An aspartate on a surface loop of NapF, a bacterial ferredoxin-type protein, marks the site considered here, and several side chains of the starting nanobody gather around it. Every complex is a computer model, and every binding outcome is a prediction drawn from those models, not a measurement.

Target sequence: MPNSGSSPFRPPWSVPEIDFIDLCDGCGHCITACPDKLIVVGRGKLPRMDFSRGGCDFCMACVSACKTGALVEAVQSDQLPWKIKALIQPGCLSLQAVICRSCGEVCDERAIRFTPEPGGVARPSLSTDSCTGCGACFSVCPIQAVTLSSTNEPRNQAA

Starting nanobody: EVQLVESGGGLVQTGGSLRLSCTASGSSISLYNMGWYRQVPGTQYELVAGISRKGSIWYEDSVKGRFTISRDNAKNTLYLQMNSLKPEDTGMYYCAGFYYRTLRRSWGQGTQVTVSS

Predicted starting complex, target first:
């Protein structure tokens, strides 16, 4: 379907989307600042995440480069940088009895664990409580069975 | 829980230099994205310089070319070398770290930097 109704993922520490659209002037400073080049030009010259390029390490370069307040760190708050979580979809190779551990190998948070199965291939499980939403597991999945979503997004949303 | 203690602040003339240190205990700074913040009383905290777990470094525009952030994981210490100091660099400087697994920030107590004209 050509319908692109799903919202893009904004860089970490973005203000809510309605305010983000109002505040961001499309200057591209966050894009230039990202050391892993995860931020790309989206619609209306507004920045969006491209998790196909790798995972975010939350280094704060993008929020520090923003001059308009579209990205802002609430320094005296414990607010998380975003609500993005990874999901492992049923098409995962390991869930189809094909050996693959790529997502677990890149998950520094250890939110993805592989449990041995009797007579079979170890099966992944993902702890949303431990997941930062960094996207590292999305970029390494050979069949795109790892998806990213926020609390208000459809289950199968790609970055 | 990481505990952070800053040192090296003081009074310095315009054009002078200071080196701030932030010594960590209770956890390894290798597990953190680290940074230096500063605050003039009555203003917001400003992130001055940061260094990620992976070693990526960035600076606020006003300090680029004058300040250098570094870390020594073996000594569990974060540094900020401040050269060519200006009166507008005056403020309380705080070491902070974002723990990679929780994304929670831990703060030091701060060290005062005062640059006289």
């Amino acid at each position: 379907m050509p319908n692109s109704g799903s919202s893009p993922f904004r860089p970490p520490w973005s203000v809510p989307e309605i305010d983000f659209i109002d505040l961001c002037d499309g200057c591209g400073h966050c894009i230039t600042a990202c050391p892993d080049k995860l931020i790309v030009v989206g619609r209306g010259k507004l920045p969006r995440m491209d998790f196909s390029r790798g995972g975010c390490d939350f280094c704060m370069a993008c929020v520090s480069a923003c001059k308009t307040g579209a990205l802002v760190e609430a320094v005296q708050s414990d607010q998380l940088p975003w609500k993005i979580k990874a999901l492992i979809q049923p098409g995962c190779l390991s869930l189809q009895a094909v050996i693959c551990r790529s997502c677990g190998e890149v998950c520094d948070e250890r939110a993805i664990r592989f449990t041995p199965e009797p007579g079979g291939v170890a099966r992944p499980s993902l702890s949303t409580d431990s997941c930062t939403g960094c996207g590292a597991c999305f970029s390494v999945c050979p069949i795109q069975a790892v998806t990213l979503s926020s609390t208000n997004e459809p289950r199968n949303q790609a970055a | 829980e990481v505990q952070l203690v800053e040192s090296g602040g003081g009074l310095v003339q315009t054009g002078g230099s200071l080196r701030l240190s932030c010594t960590a205990s209770g956890s390894s700074i290798s597990l953190y994205n680290m940074g230096w913040y500063r605050q003039v009383p009555g203003t917001q905290y400003e992130l001055v310089a940061g260094i990620s777990r992976k070693g990526s470094i960035w600076y606020e525009d006003s300090v680029k070319g004058r300040f250098t952030i570094s870390r020594d994981n073996a000594k569990n210490t974060l540094y900020l070398q401040m050269n060519s100091l200006k009166p507008e660099d005056t403020g309380m400087y705080y070491c902070a770290g974002f723990y990679y697994r929780t994304l929670r920030r831990s703060w030091g107590q701060g060290t005062q930097v005062t640059v006289s004209s």

Residues are numbered sequentially along each chain, not by an antibody convention. The aspartate is the target's Asp57, which begins a stretch running through Phe58, Cys59 and Met60. Each design makes one mutation in the template, meaning the best nanobody so far, initially the starting sequence.

## Design 1: Thr102His

What does Thr102His do in CDR3? It is expected to reduce affinity sharply. Thr102 only grazes the target's Leu80, yet with histidine the model finds no reliable binding arrangement. So light a contact does not explain the loss, though the loop's shape may depend on this residue.

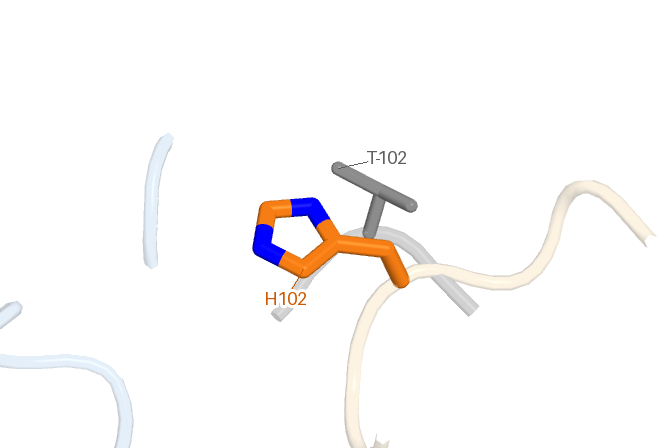
Thr102His on the template's pose, with the old side chain gray, the new one orange, and no target residue (blue in other close-ups) near enough to draw. In every panel, a dashed line is a polar contact in that particular model; the text counts only contacts that most of the models share.

## Design 2: Leu103Lys

How does the neighboring mutation Leu103Lys fare? It is predicted to diminish binding greatly. Leu103 nestles against the target's Phe58, Pro81 and Thr132, while the lysine variant cannot be placed with confidence. This largely nonpolar patch probably suits a branched hydrocarbon better than a charge.

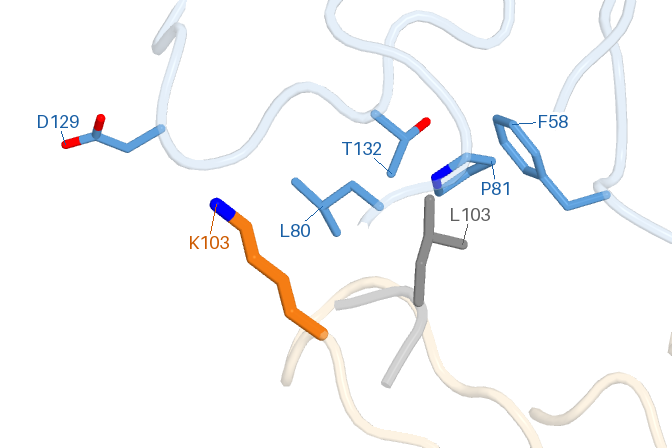
Leu103Lys on the template's pose, beside the target's Phe58, Leu80, Pro81, Asp129 and Thr132.

## Design 3: Ser52Arg

What follows from Ser52Arg in CDR2? This design underperforms in silico. Ser52 hydrogen-bonds to the target's Asp57 and touches Cys59. Arginine keeps both neighbors, reaches Pro35 and forms salt bridges with Asp36 and Asp57.

Elsewhere, despite some new packing, the nanobody's Ser56 leaves the target's Pro35, and its Tyr37 and Arg105 lose hydrogen bonds. Making room for the long side chain may cost more than the salt bridges return.

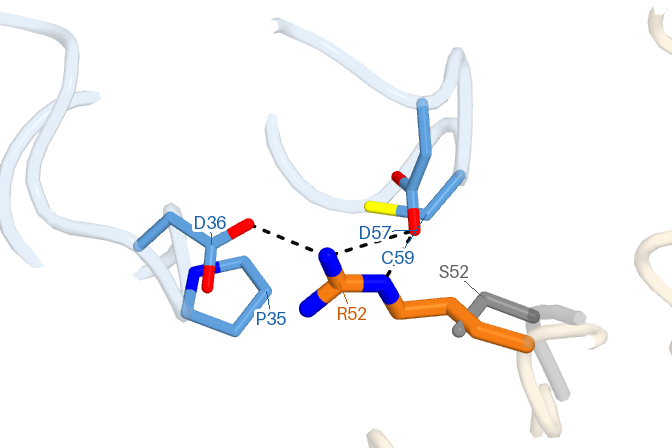
Ser52Arg with the target's Pro35, Asp36, Asp57 and Cys59.

## Design 4: Arg105Lys

Does Arg105Lys, in CDR3, matter? The variant is expected to be a weaker binder. Arg105 forms a salt bridge with the target's Glu73, lies against Glu73 and Val75, and hydrogen-bonds to the Val75 backbone. Lysine retains only the salt bridge, suggesting that the extra contacts of arginine's broad tip count in this template.

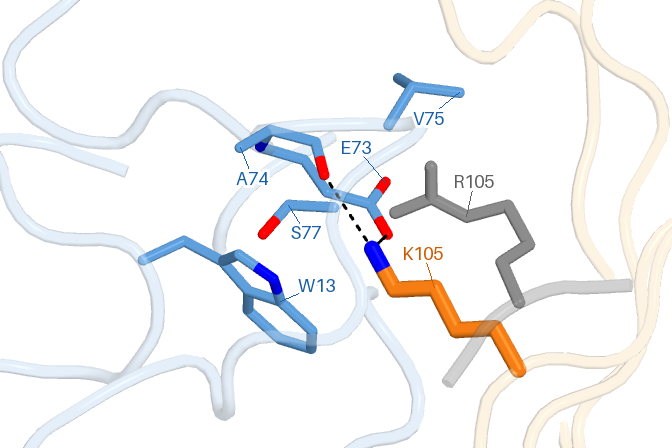
Arg105Lys with the target's Trp13, Glu73, Ala74, Val75 and Ser77.

## Design 5: Tyr100Arg

What is the effect of Tyr100Arg in CDR3? It is predicted to boost binding greatly, and this design becomes the template. Tyr100 simply rests against the target's Asp108, whereas arginine forms salt bridges with Asp57, Asp108 and Glu109. The nanobody's Arg53 also engages the target's Asp57, while its Ser52 loses the hydrogen bond there.

A flexible cation suits this acidic cluster. The benefit could, however, come from removing the bulky ring as well as from adding charge.

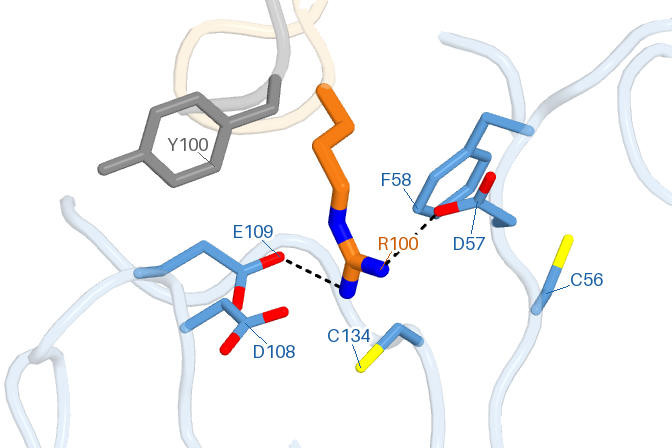
Tyr100Arg with the target's Asp57, Phe58, Asp108 and Glu109.

## Design 6: Asn33Tyr

How does Asn33Tyr in CDR1 turn out? The predicted effect is strongly negative. Asn33 hydrogen-bonds to the backbone of the target's Asp57 and Phe58 and touches Cys59. With tyrosine, no dependable complex emerges. The ring is probably too large for a position so close to the target's main chain.

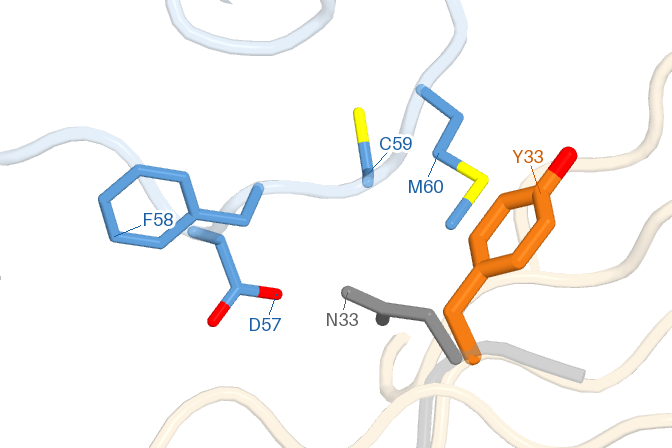
Asn33Tyr with the target's Asp57, Phe58, Cys59 and Met60.

## Design 7: Tyr99Asp

Where does Tyr99Asp take CDR3? It is expected to enhance affinity, and it is carried into the template. Neither residue makes steady contact with the target, so the effect appears indirect.

The nanobody's Arg100 and Arg101 now sit against the target's Asp108, and Arg101 is no longer near the like-charged target residue Arg110. Salt bridges from Arg53 to the target's Asp108 and from Arg100 to its Glu109 disappear. The aspartate may help arrange this arginine-rich loop, but the contacts do not settle the reason.

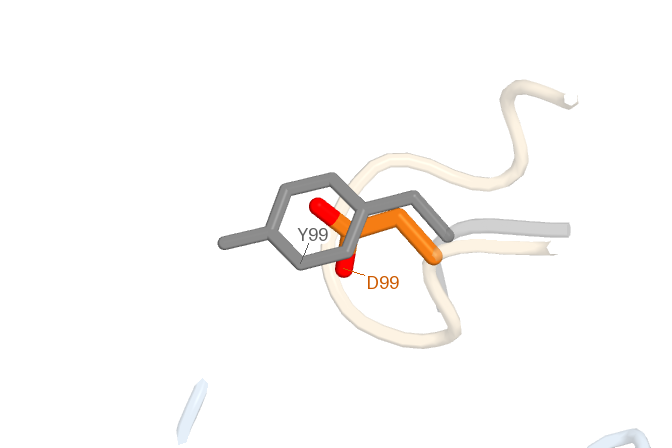
Tyr99Asp, with no target residue near enough to draw.

## Design 8: Asn33Ser

What about Asn33Ser in CDR1? This design is expected to be a much weaker binder. Serine keeps the hydrogen bond to the backbone of the target's Asp57 but gives up the bond to Phe58 and the contact with Cys59. New salt bridges elsewhere do not rescue it. Asparagine's amide, which can both donate and accept hydrogen bonds, seems to have the reach that serine lacks.

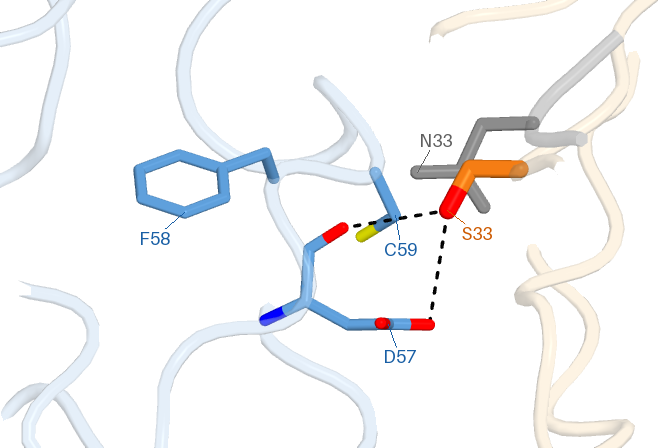
Asn33Ser with the target's Asp57, Phe58 and Cys59.

## Design 9: Tyr59His

What happens with Tyr59His in CDR2? Predicted binding is essentially unchanged, and the template stays. Tyr59 only brushes the target's Ser64, and histidine has no lasting contact, so little appears to be at stake.

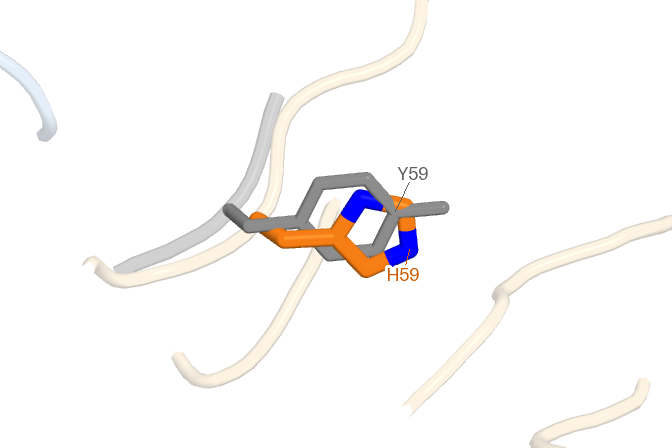
Tyr59His, with no target residue near enough to draw.

## Design 10: Arg100Leu

How does Arg100Leu compare with the template? It underperforms badly in silico. Arg100 forms salt bridges with the target's Asp57 and Asp108 and touches Phe58, and leucine keeps only the Phe58 contact. The nanobody's Arg53 abandons the target's Asp57 for Asp108 and Glu109, while its Asn33 loses touch with the target's Cys59. A bulky nonpolar group among carboxylates may unsettle the surrounding network.

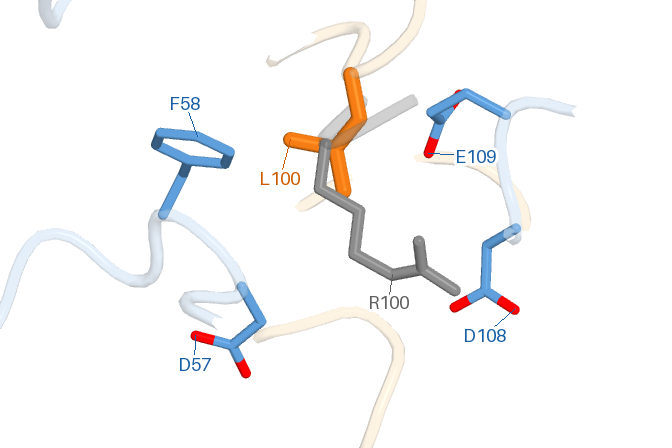
Arg100Leu with the target's Asp57, Phe58, Asp108 and Glu109.

## Design 11: Ser52Phe

What does Ser52Phe bring to CDR2? It is expected to reduce affinity. In this template, Ser52 just skims the target's Cys59. Phenylalanine presses against Cys59 and Ala61, but the nanobody's Trp58 loses its own contact with Cys59, and its Arg53 no longer lies against the target's Asp57. As with arginine here, a large side chain seems to displace its neighbors.

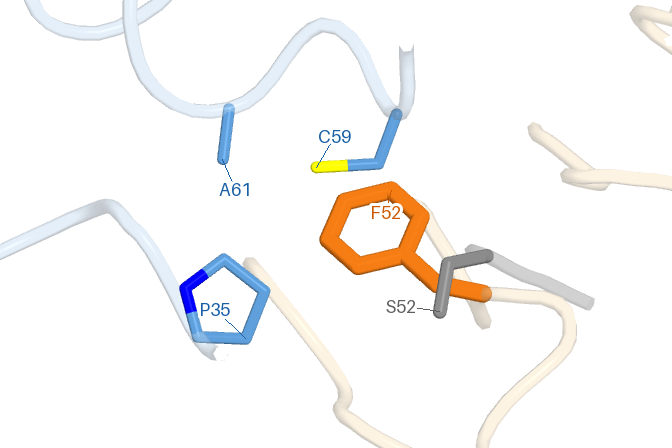
Ser52Phe with the target's Pro35, Cys59 and Ala61.

## Design 12: Arg100Ala

What comes of Arg100Ala? It performs about as well as the template in silico, so arginine stays. Like leucine, alanine touches only the target's Phe58. This time, though, the nanobody's Arg53 picks up the target's Asp108 without releasing Asp57.

The salt bridges of Arg100 thus appear dispensable in this template. Taken together, tyrosine, arginine, leucine and alanine suggest that uncharged bulk is what this position handles poorly.

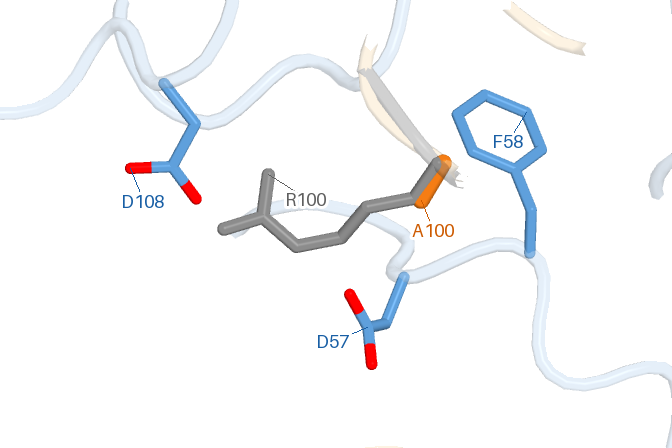
Arg100Ala with the target's Asp57, Phe58 and Asp108.

## Design 13: Asn33Lys

What is the result of Asn33Lys? Binding is predicted to diminish steeply. Lysine trades the hydrogen bonds to the target's Asp57 and Phe58 backbone for a contact with Met60, and the nanobody's Trp58 loses the target's Cys59 and Met60. Aromatic, small and charged replacements all fall short, pointing to a specific fit for asparagine.

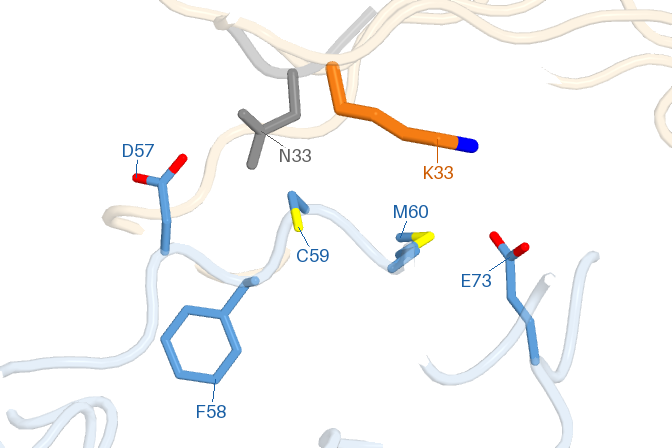
Asn33Lys with the target's Asp57, Phe58, Cys59, Met60 and Glu73.

## Design 14: Tyr59Asp

How does Tyr59Asp play out in CDR2? The predicted effect is neutral, and the mutation is not kept. The faint contact with the target's Ser64 goes, as does the hydrogen bond from the nanobody's Tyr37 to the target's Glu73. Neither seems essential, so losing that same bond is unlikely by itself to explain the results at position 52.

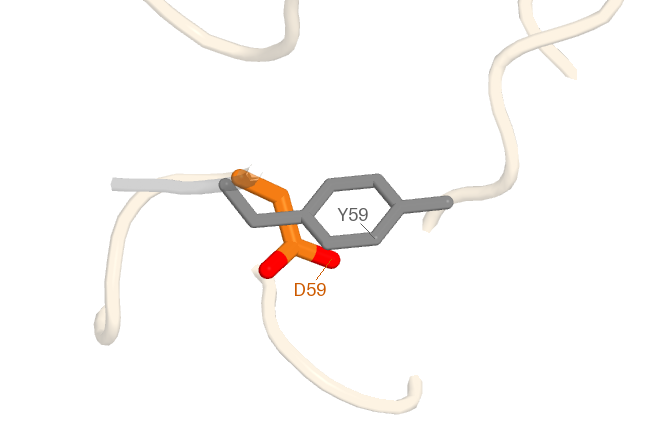
Tyr59Asp, with no target residue near enough to draw.

## Design 15: Trp58Phe

What does Trp58Phe do in CDR2? The variant is expected to be a stronger binder and becomes the template. Both rings cover the target's Cys59, Met60, Ala61 and Ser64, so the contacts alone do not explain the gain. The smaller ring may fit this mostly nonpolar surface more comfortably.

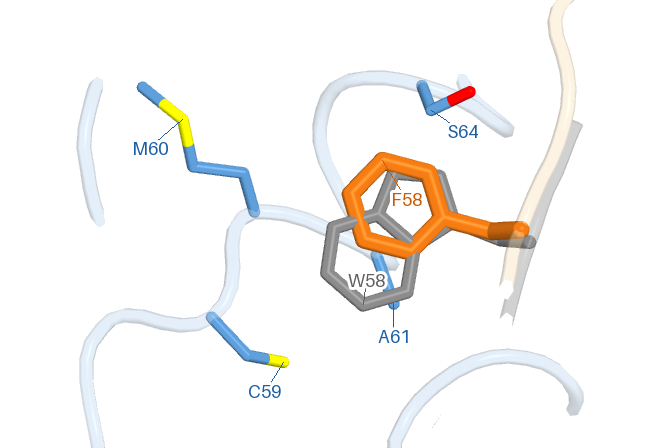
Trp58Phe with the target's Cys59, Met60, Ala61 and Ser64.

## Design 16: Arg105Lys

How does Arg105Lys behave in the present template? It leaves predicted affinity about the same, and arginine is retained. By now Arg105 makes only the salt bridge with the target's Glu73, which lysine reproduces. The contacts with the target's Val75 that were at stake in Design 4 are already absent, which plausibly explains the different outcome.

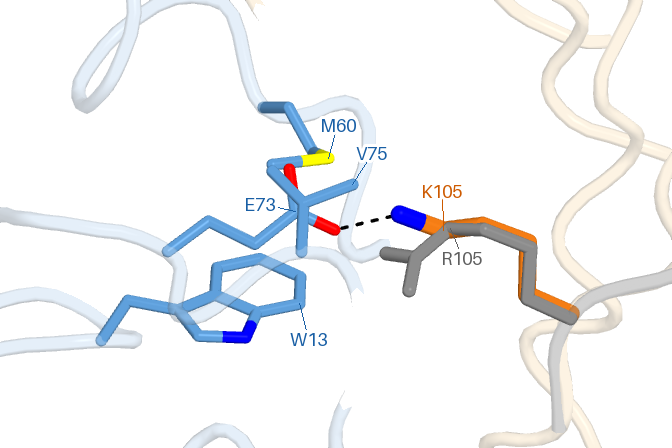
Arg105Lys with the target's Trp13, Met60, Glu73 and Val75.

## What NapF asks of a binder

The best design overall is Design 15, which carries Trp58Phe + Tyr99Asp + Tyr100Arg and far outperforms the starting nanobody in silico, with a confidently modeled interface.

Final nanobody: EVQLVESGGGLVQTGGSLRLSCTASGSSISLYNMGWYRQVPGTQYELVAGISRKGSIFYEDSVKGRFTISRDNAKNTLYLQMNSLKPEDTGMYYCAGFDRRTLRRSWGQGTQVTVSS

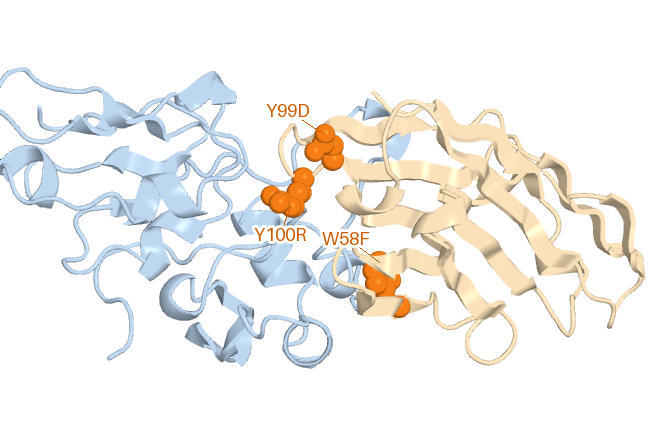
The final complex, with the target pale blue, the nanobody pale orange and the mutated side chains as orange spheres.

The predictions favor asparagine at nanobody position 33, bonded to the target's Asp57 and Phe58 backbone. They also favor two nonpolar anchors: leucine at 103 against the target's Phe58, Leu80, Pro81 and Thr132, and phenylalanine at 58 over the target's Cys59, Met60, Ala61 and Ser64.

In the final model, the nanobody's Arg53, Arg100 and Arg101 face the target's acidic Asp57, Asp108 and Glu109, although alanine also serves at 100. Either arginine or lysine at 105 pairs with the target's Glu73. Among nanobody positions with little direct contact, aspartate is preferred to tyrosine at 99, and 59 accepts both replacements tried.

The predictions argue against replacing Asn33, placing large side chains at 52 or uncharged bulk at 100, and introducing histidine at 102 or lysine at 103.